# Minibinder design review: Mediator subunit 31

The target was Mediator of RNA polymerase II transcription subunit 31, from Agaricomycetes.

Target sequence: MSQPEDPRAANRARFELELEFVQSLANPFYLHSLAQQNILNQPAFINYLNYLQYWKDKDYARFILYPHALHHLDLLQHAQFRAEIGKDEWREYLNQKQFDHWRTWREPKRPSAVQPSNSQPNSNNIRLS

Starting binder sequence: MSFLERFLEMVREFWENPEEFMKKYGFSPPFREALAPFKSPDEALRFFEKLFSLAGFFFSRRQ

Predicted structure:
Amino acid sequence: MSQPEDPRAANRARFELELEFVQSLANPFYLHSLAQQNILNQPAFINYLNYLQYWKDKDYARFILYPHALHHLDLLQHAQFRAEIGKDEWREYLNQKQFDHWRTWREPKRPSAVQPSNSQPNSNNIRLS
Amino acid sequence: MSFLERFLEMVREFWENPEEFMKKYGFSPPFREALAPFKSPDEALRFFEKLFSLAGFFFSRRQ
């Protein structure tokens, strides 16, 4: 038996940490920031993605809440995809199609209720957790 | 402890005692594969610190 049937039982701390990171790859704005910081093409990052491919196995994939996480984990292996993420037009497209969804899920009880002109339907108070 | 702090502690534990680490954190694939390209613990810590500090602004787990 090379894998426990429930990976959480085998090593809970490592499992939870890696799961959280893999799910963050679902966030296309996070991926864009990685490209802007020149991280995506570093050999260490590519090695880490290769290591994380085990999350595509059924025994691990069933814990992924965001299907785009595994999709991006696969696509990031391709240089063409990594190059596309860094473009400003990619970020601009994301802002138009998915505004607020990916920016706001860990919002503090922040006074985005303050109503300056830049607080139009903005729900992106995201700094906790 | 924050996610970043917990992950960096796990990396330090690996470098300090790999055999004990594998007993505590071991399942396939072994975690040492994640660390393979690094020549020193400081190199690994700097990489993951930068990677995960950016994640703090872009968490995808919940709405």

All structures and binding outcomes were computed from modelled interfaces, and none was measured.

## The helical contacts and their margins

The first design, M10Q+L54Q, gave a large predicted gain in affinity over the start. Binder L54 had rested against target Y30, L34 and Q37, whereas Q54 hydrogen-bonded to Q37, a natural pairing of amides. Binder Q10 gave up methionine's packing on target R14 and L17. The binder shifted, bringing its F3 onto target R12, A13 and E16 and breaking the salt bridge from its R6 to E16. Neither replacement could be credited alone, and both entered the running best.

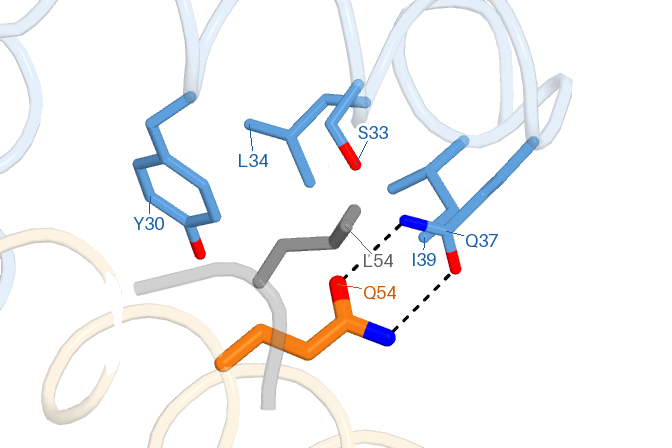
L54Q beside target Y30, L34 and Q37, with the old side chain gray, the new one orange and target residues blue. Throughout, dashed lines are the polar contacts of just the one model drawn; the text goes by what most predictions agree on, which may be fewer bonds.

When L4I+F31L+F52M was applied, predicted binding weakened sharply. Binder L31 lost phenylalanine's contact with target R14 and only grazed Y51, while binder I4 and M52 kept their predecessors' partners. In the shifted pose, binder F7 and the P29 backbone also let go of target R14, which may have contributed. The running best stood.

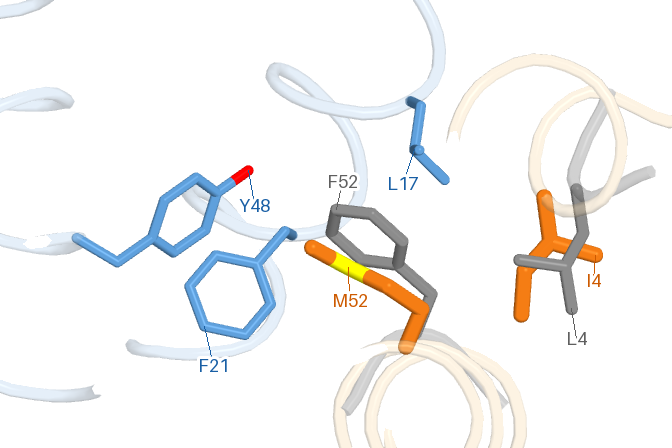
F52M and L4I with target L17, F21 and Y48.

Under F21A+S28T+F31L, computed affinity moved upward. This time binder L31 settled against target Y48 and Y51, whose rings suit an aliphatic side chain, so F31L was not harmful in every setting. Binder T28 brushed target Y51, and position 21 stayed out of contact. As the pose moved, target R14 exchanged its hydrogen bond to the binder's P29 backbone for bonds to the Y25 and G26 backbones. All three replacements joined the running best, their separate effects unknown.

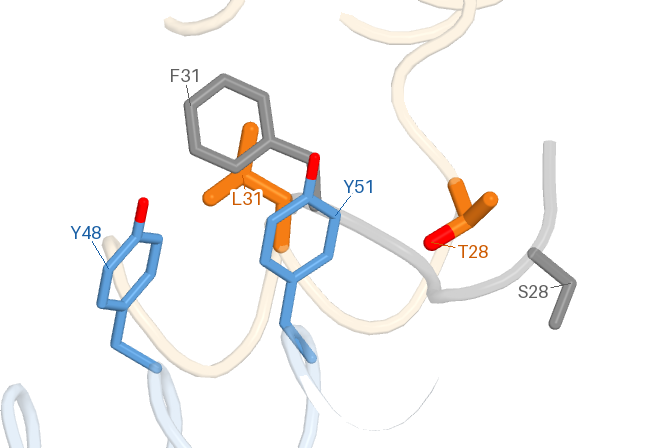
F31L and S28T near target Y48 and Y51, with the old binder overlaid on the new pose.

With K24R+R61N, the complex was predicted to form about as readily as that of the running best. Neither position engaged the target steadily before or after, which probably explained the indifference. The pair was not kept.

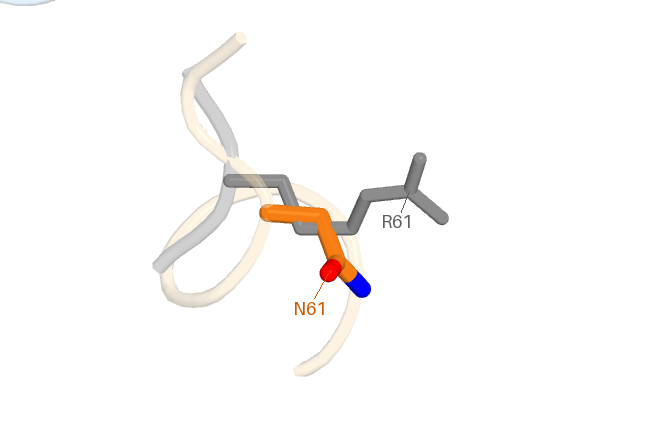
R61N, with no target residue near enough to draw.

Design K24R+F52M+G56Q showed essentially no change in predicted affinity. Flexible, hydrophobic M52 covered target L17, F21 and Y48 as phenylalanine had. Binder Q56 hydrogen-bonded to target E20, which the glycine backbone had already done, and binder R24 stayed uninvolved. Methionine thus appeared tolerable at position 52 here, but nothing was carried forward.

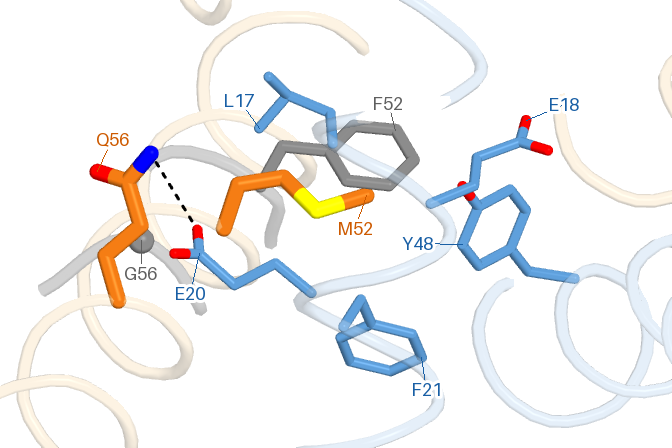
F52M and G56Q with target L17, E20, F21 and Y48.

## The polar patch at target N11 and R14, and the aromatic contacts

Applying Y25K+E33H+Q63Y greatly weakened modelled binding. Binder Y25 had made backbone hydrogen bonds to target N11 and R14, but K25 merely skimmed target E5, and binder G26 and F27 lost R14 too. Binder H33 retained the backbone bond to target N47, and Y63 found no stable partner. The tyrosine at 25 may have held the adjoining loop in shape. The design was dropped.

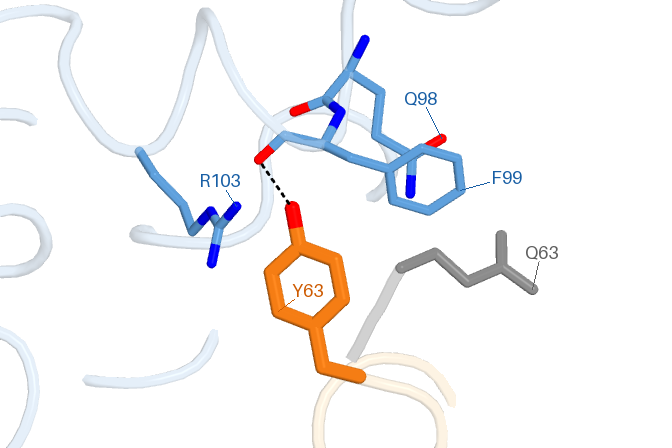
Q63Y near target Q98, F99 and R103, with the old binder overlaid on the new pose.

Under Q10D+F48L, predicted affinity fell far below the running best. Binder Q10 had hydrogen-bonded to target N11, and the shorter, charged aspartate hardly reached A13. Binder L48 still met target Y48, but the binder's Y25 and G26 backbones released target R14. Placing an acid near that arginine produced no salt bridge.

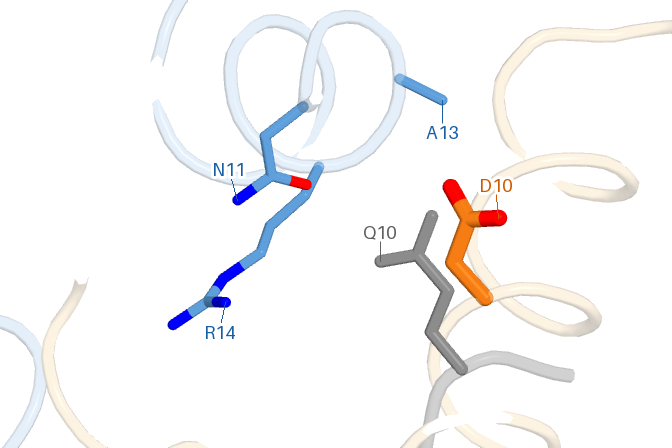
Q10D with target N11, A13 and R14.

After F47L+F58P, the complex was expected to form less readily. Binder L47 kept target A44 but lost F45. Binder F58 had lain against target F29, Y30 and S33 with a backbone bond to N27, and proline preserved none of this. Losing the ring and straining the fourth helix were both plausible causes, and neither replacement was kept.

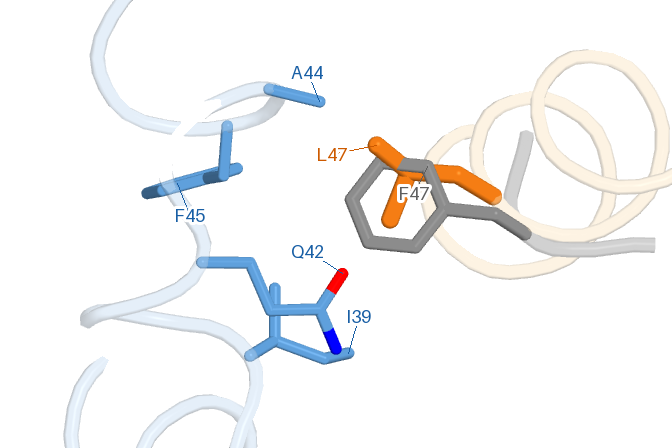
F47L with target I39, Q42, A44 and F45.

Design F27W+T28M+Q63M brought a predicted loss in affinity. Binder W27 left target R14 for P7, R8 and N11, while M28 reached target N11, R14, F15 and Y54, and M63 met target A26. The binder's Y25 backbone lost target R14, and its Q10 switched from N11 to R14. The added bulk apparently did not repay the disturbed hydrogen bonds, and the running best remained.

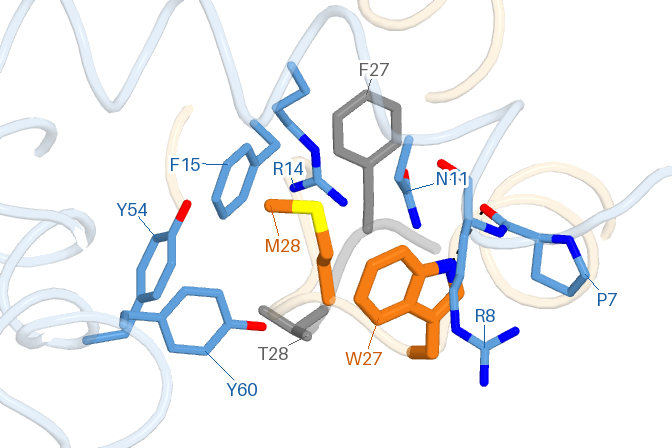
F27W and T28M near target P7, N11, R14 and Y54, with the old binder overlaid on the new pose.

When R6Y+G26R+F48V was introduced, computed binding weakened severely. Binder Y6 gained packing on target A9 and A10, but R26 lost glycine's backbone bond to target R14, and V48 fell away from target Y48. Glycine may have allowed a turn that arginine disfavors, and valine was probably too short. The design was set aside.

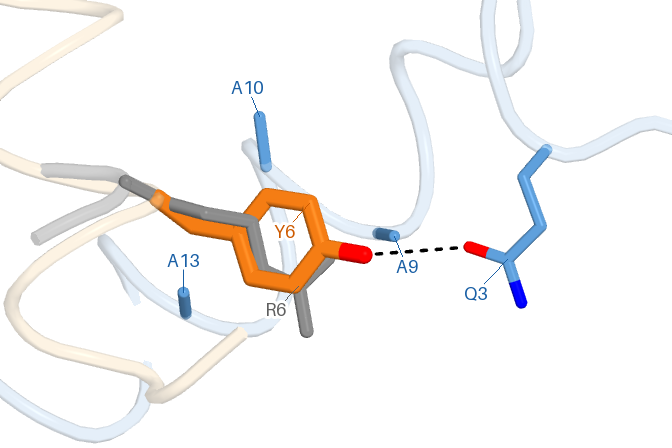
R6Y with target Q3, A9, A10 and A13.

Under Q10V+F38W, modelled affinity dropped steeply. Binder V10 touched target A10, but its nonpolar side chain could not replace the hydrogen bond to N11. Binder W38 reached only target A44, as phenylalanine had. The pose shifted, separating binder L4 from target L17 and the Y25 backbone from target R14. Neither replacement was retained.

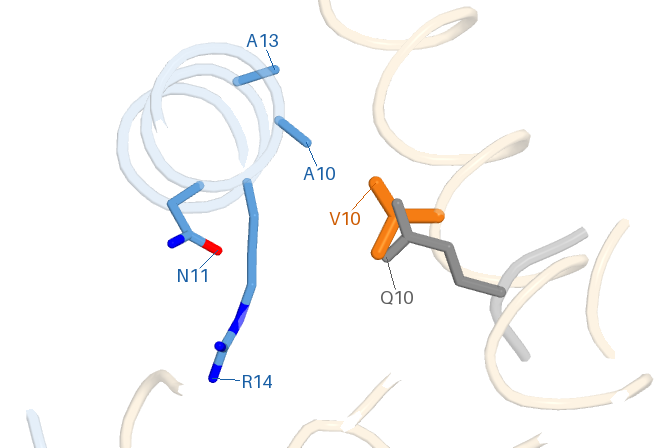
Q10V with target A10, N11, A13 and R14.

With Q10H+L31V+F58L, the complex was predicted to form far less readily. Binder H10 leaned on target R14 instead of bonding to N11. The smaller V31 lost target Y48 and scarcely met Y51, while L58 surrendered the packing on target F29, Y30 and S33. Any of these losses could have mattered, and the running best was unchanged.

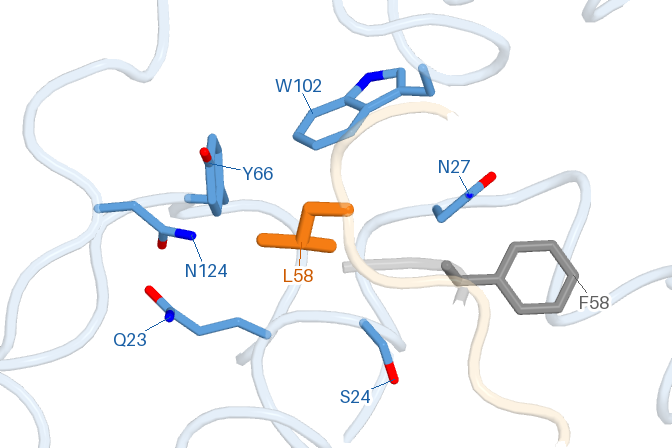
F58L near target Q23, S24 and N27, with the old binder overlaid on the new pose.

## The surface around target Y48

Design F7L+L31N+Q63L showed a large predicted loss in affinity. No reliable pose emerged, so its contacts could not be read. In the running best, binder F7 had covered target R14, L17 and E18, L31 had covered target Y48 and Y51, and Q63 had been free. Shrinking one hydrophobic anchor and making another polar likely undermined docking. The design was discarded.

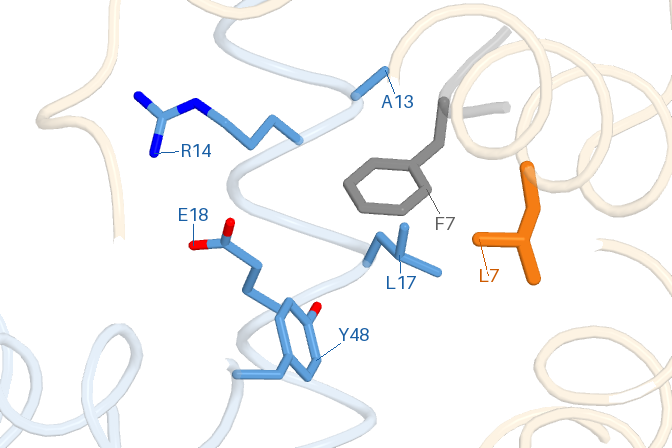
F7L with target R14, L17, E18 and Y48.

When L4V+F48E+F59Y was applied, expected binding weakened greatly, and the pose was again uncertain. Previously, binder L4 had touched target L17, F48 had met target Y48, and F59 had spanned target E20, Q23, S24 and Y66. Burying a charge at position 48 was a reasonable suspect, though not an isolated one. The running best held.

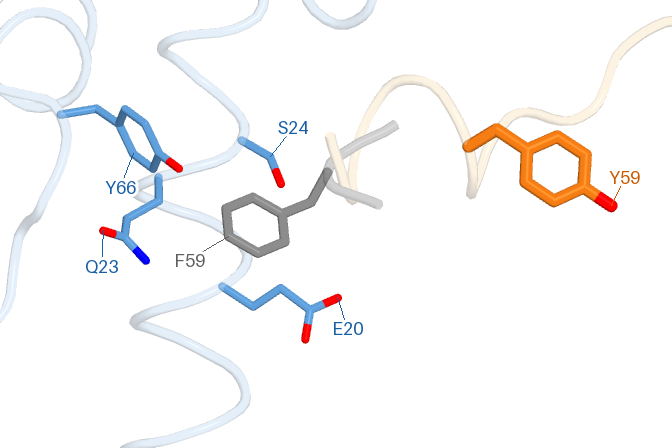
F59Y near target E20, Q23, S24 and Y66, with the variant overlaid on the earlier design's pose.

Under F7Y+A34L+F48L, predicted affinity moved far downward. Binder Y7 kept its packing and added hydrogen bonds to target E18 and Y48, while binder L34 and L48 kept the same partners. Although binder A55 lost its backbone bond to target S24, the contacts did not explain so large a drop. None of the replacements was adopted.

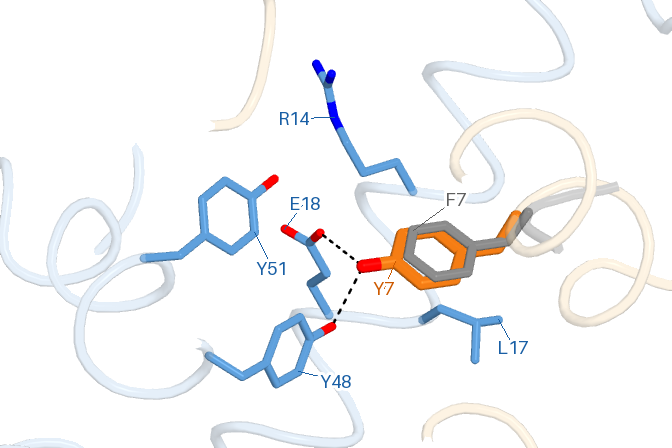
F7Y near target R14, L17, E18 and Y48, with the old binder overlaid on the new pose.

After Y25Q+T28Y+A34Y, the complex was expected to form much less readily. Binder Q25 bonded to target R14 but not N11. Binder Y28 bonded to the target's P7 backbone and lay against N11, R14, Y54 and Y60. Binder Y34 traded target N47 for Y51 while keeping Y48, and binder P30 and L31 lost target Y51 and Y48, respectively. The new rings may have crowded out better-fitting contacts, and the design was not kept.

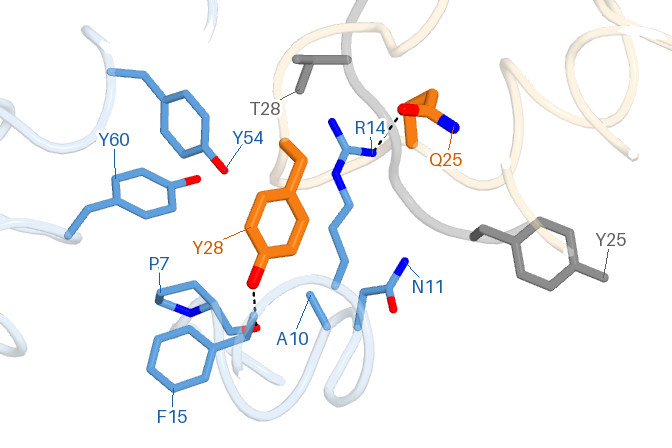
T28Y and Y25Q near target P7, N11, R14, Y54 and Y60, with the old binder overlaid on the new pose.

## The whole interface

The best design overall carried M10Q+F21A+S28T+F31L+L54Q. It was predicted to bind far better than the start, with a confidently modelled interface.

Final binder sequence: MSFLERFLEQVREFWENPEEAMKKYGFTPPLREALAPFKSPDEALRFFEKLFSQAGFFFSRRQ

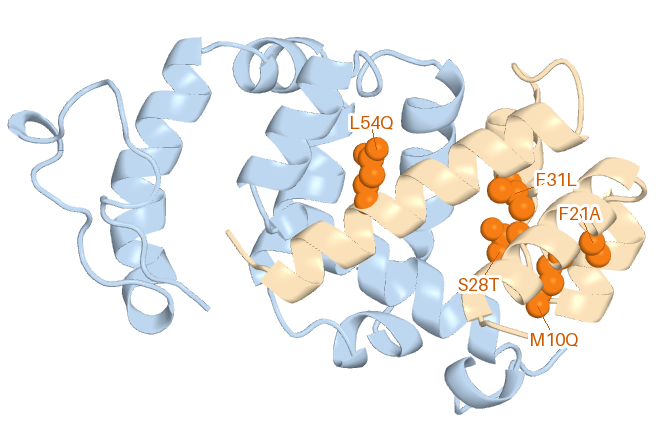
The final complex, with the target pale blue, the binder pale orange and side chains that differ from the start as orange spheres.

The predictions favored a broad hydrophobic face. Binder F3, L4 and F7 covered the area around target L17, while binder L31, F48, L51 and F52 surrounded target Y48, with a small A34 alongside. Phenylalanines at binder positions 47, 58 and 59 extended this face to target F45, Y30 and Y66, respectively. Methionine seemed acceptable at 52, whereas every design replacing F48 fared much worse, always alongside other replacements.

At the polar edges, the predictions favored glutamines at binder positions 10 and 54, facing target N11 and Q37, and an intact binder Y25, G26 and F27 segment holding target R14. They argued against shrinking the hydrophobic anchors or making them polar, placing proline at 58, and adding bulk at 26 to 28 or 34. Additional contacts generally brought no predicted benefit when they displaced this arrangement.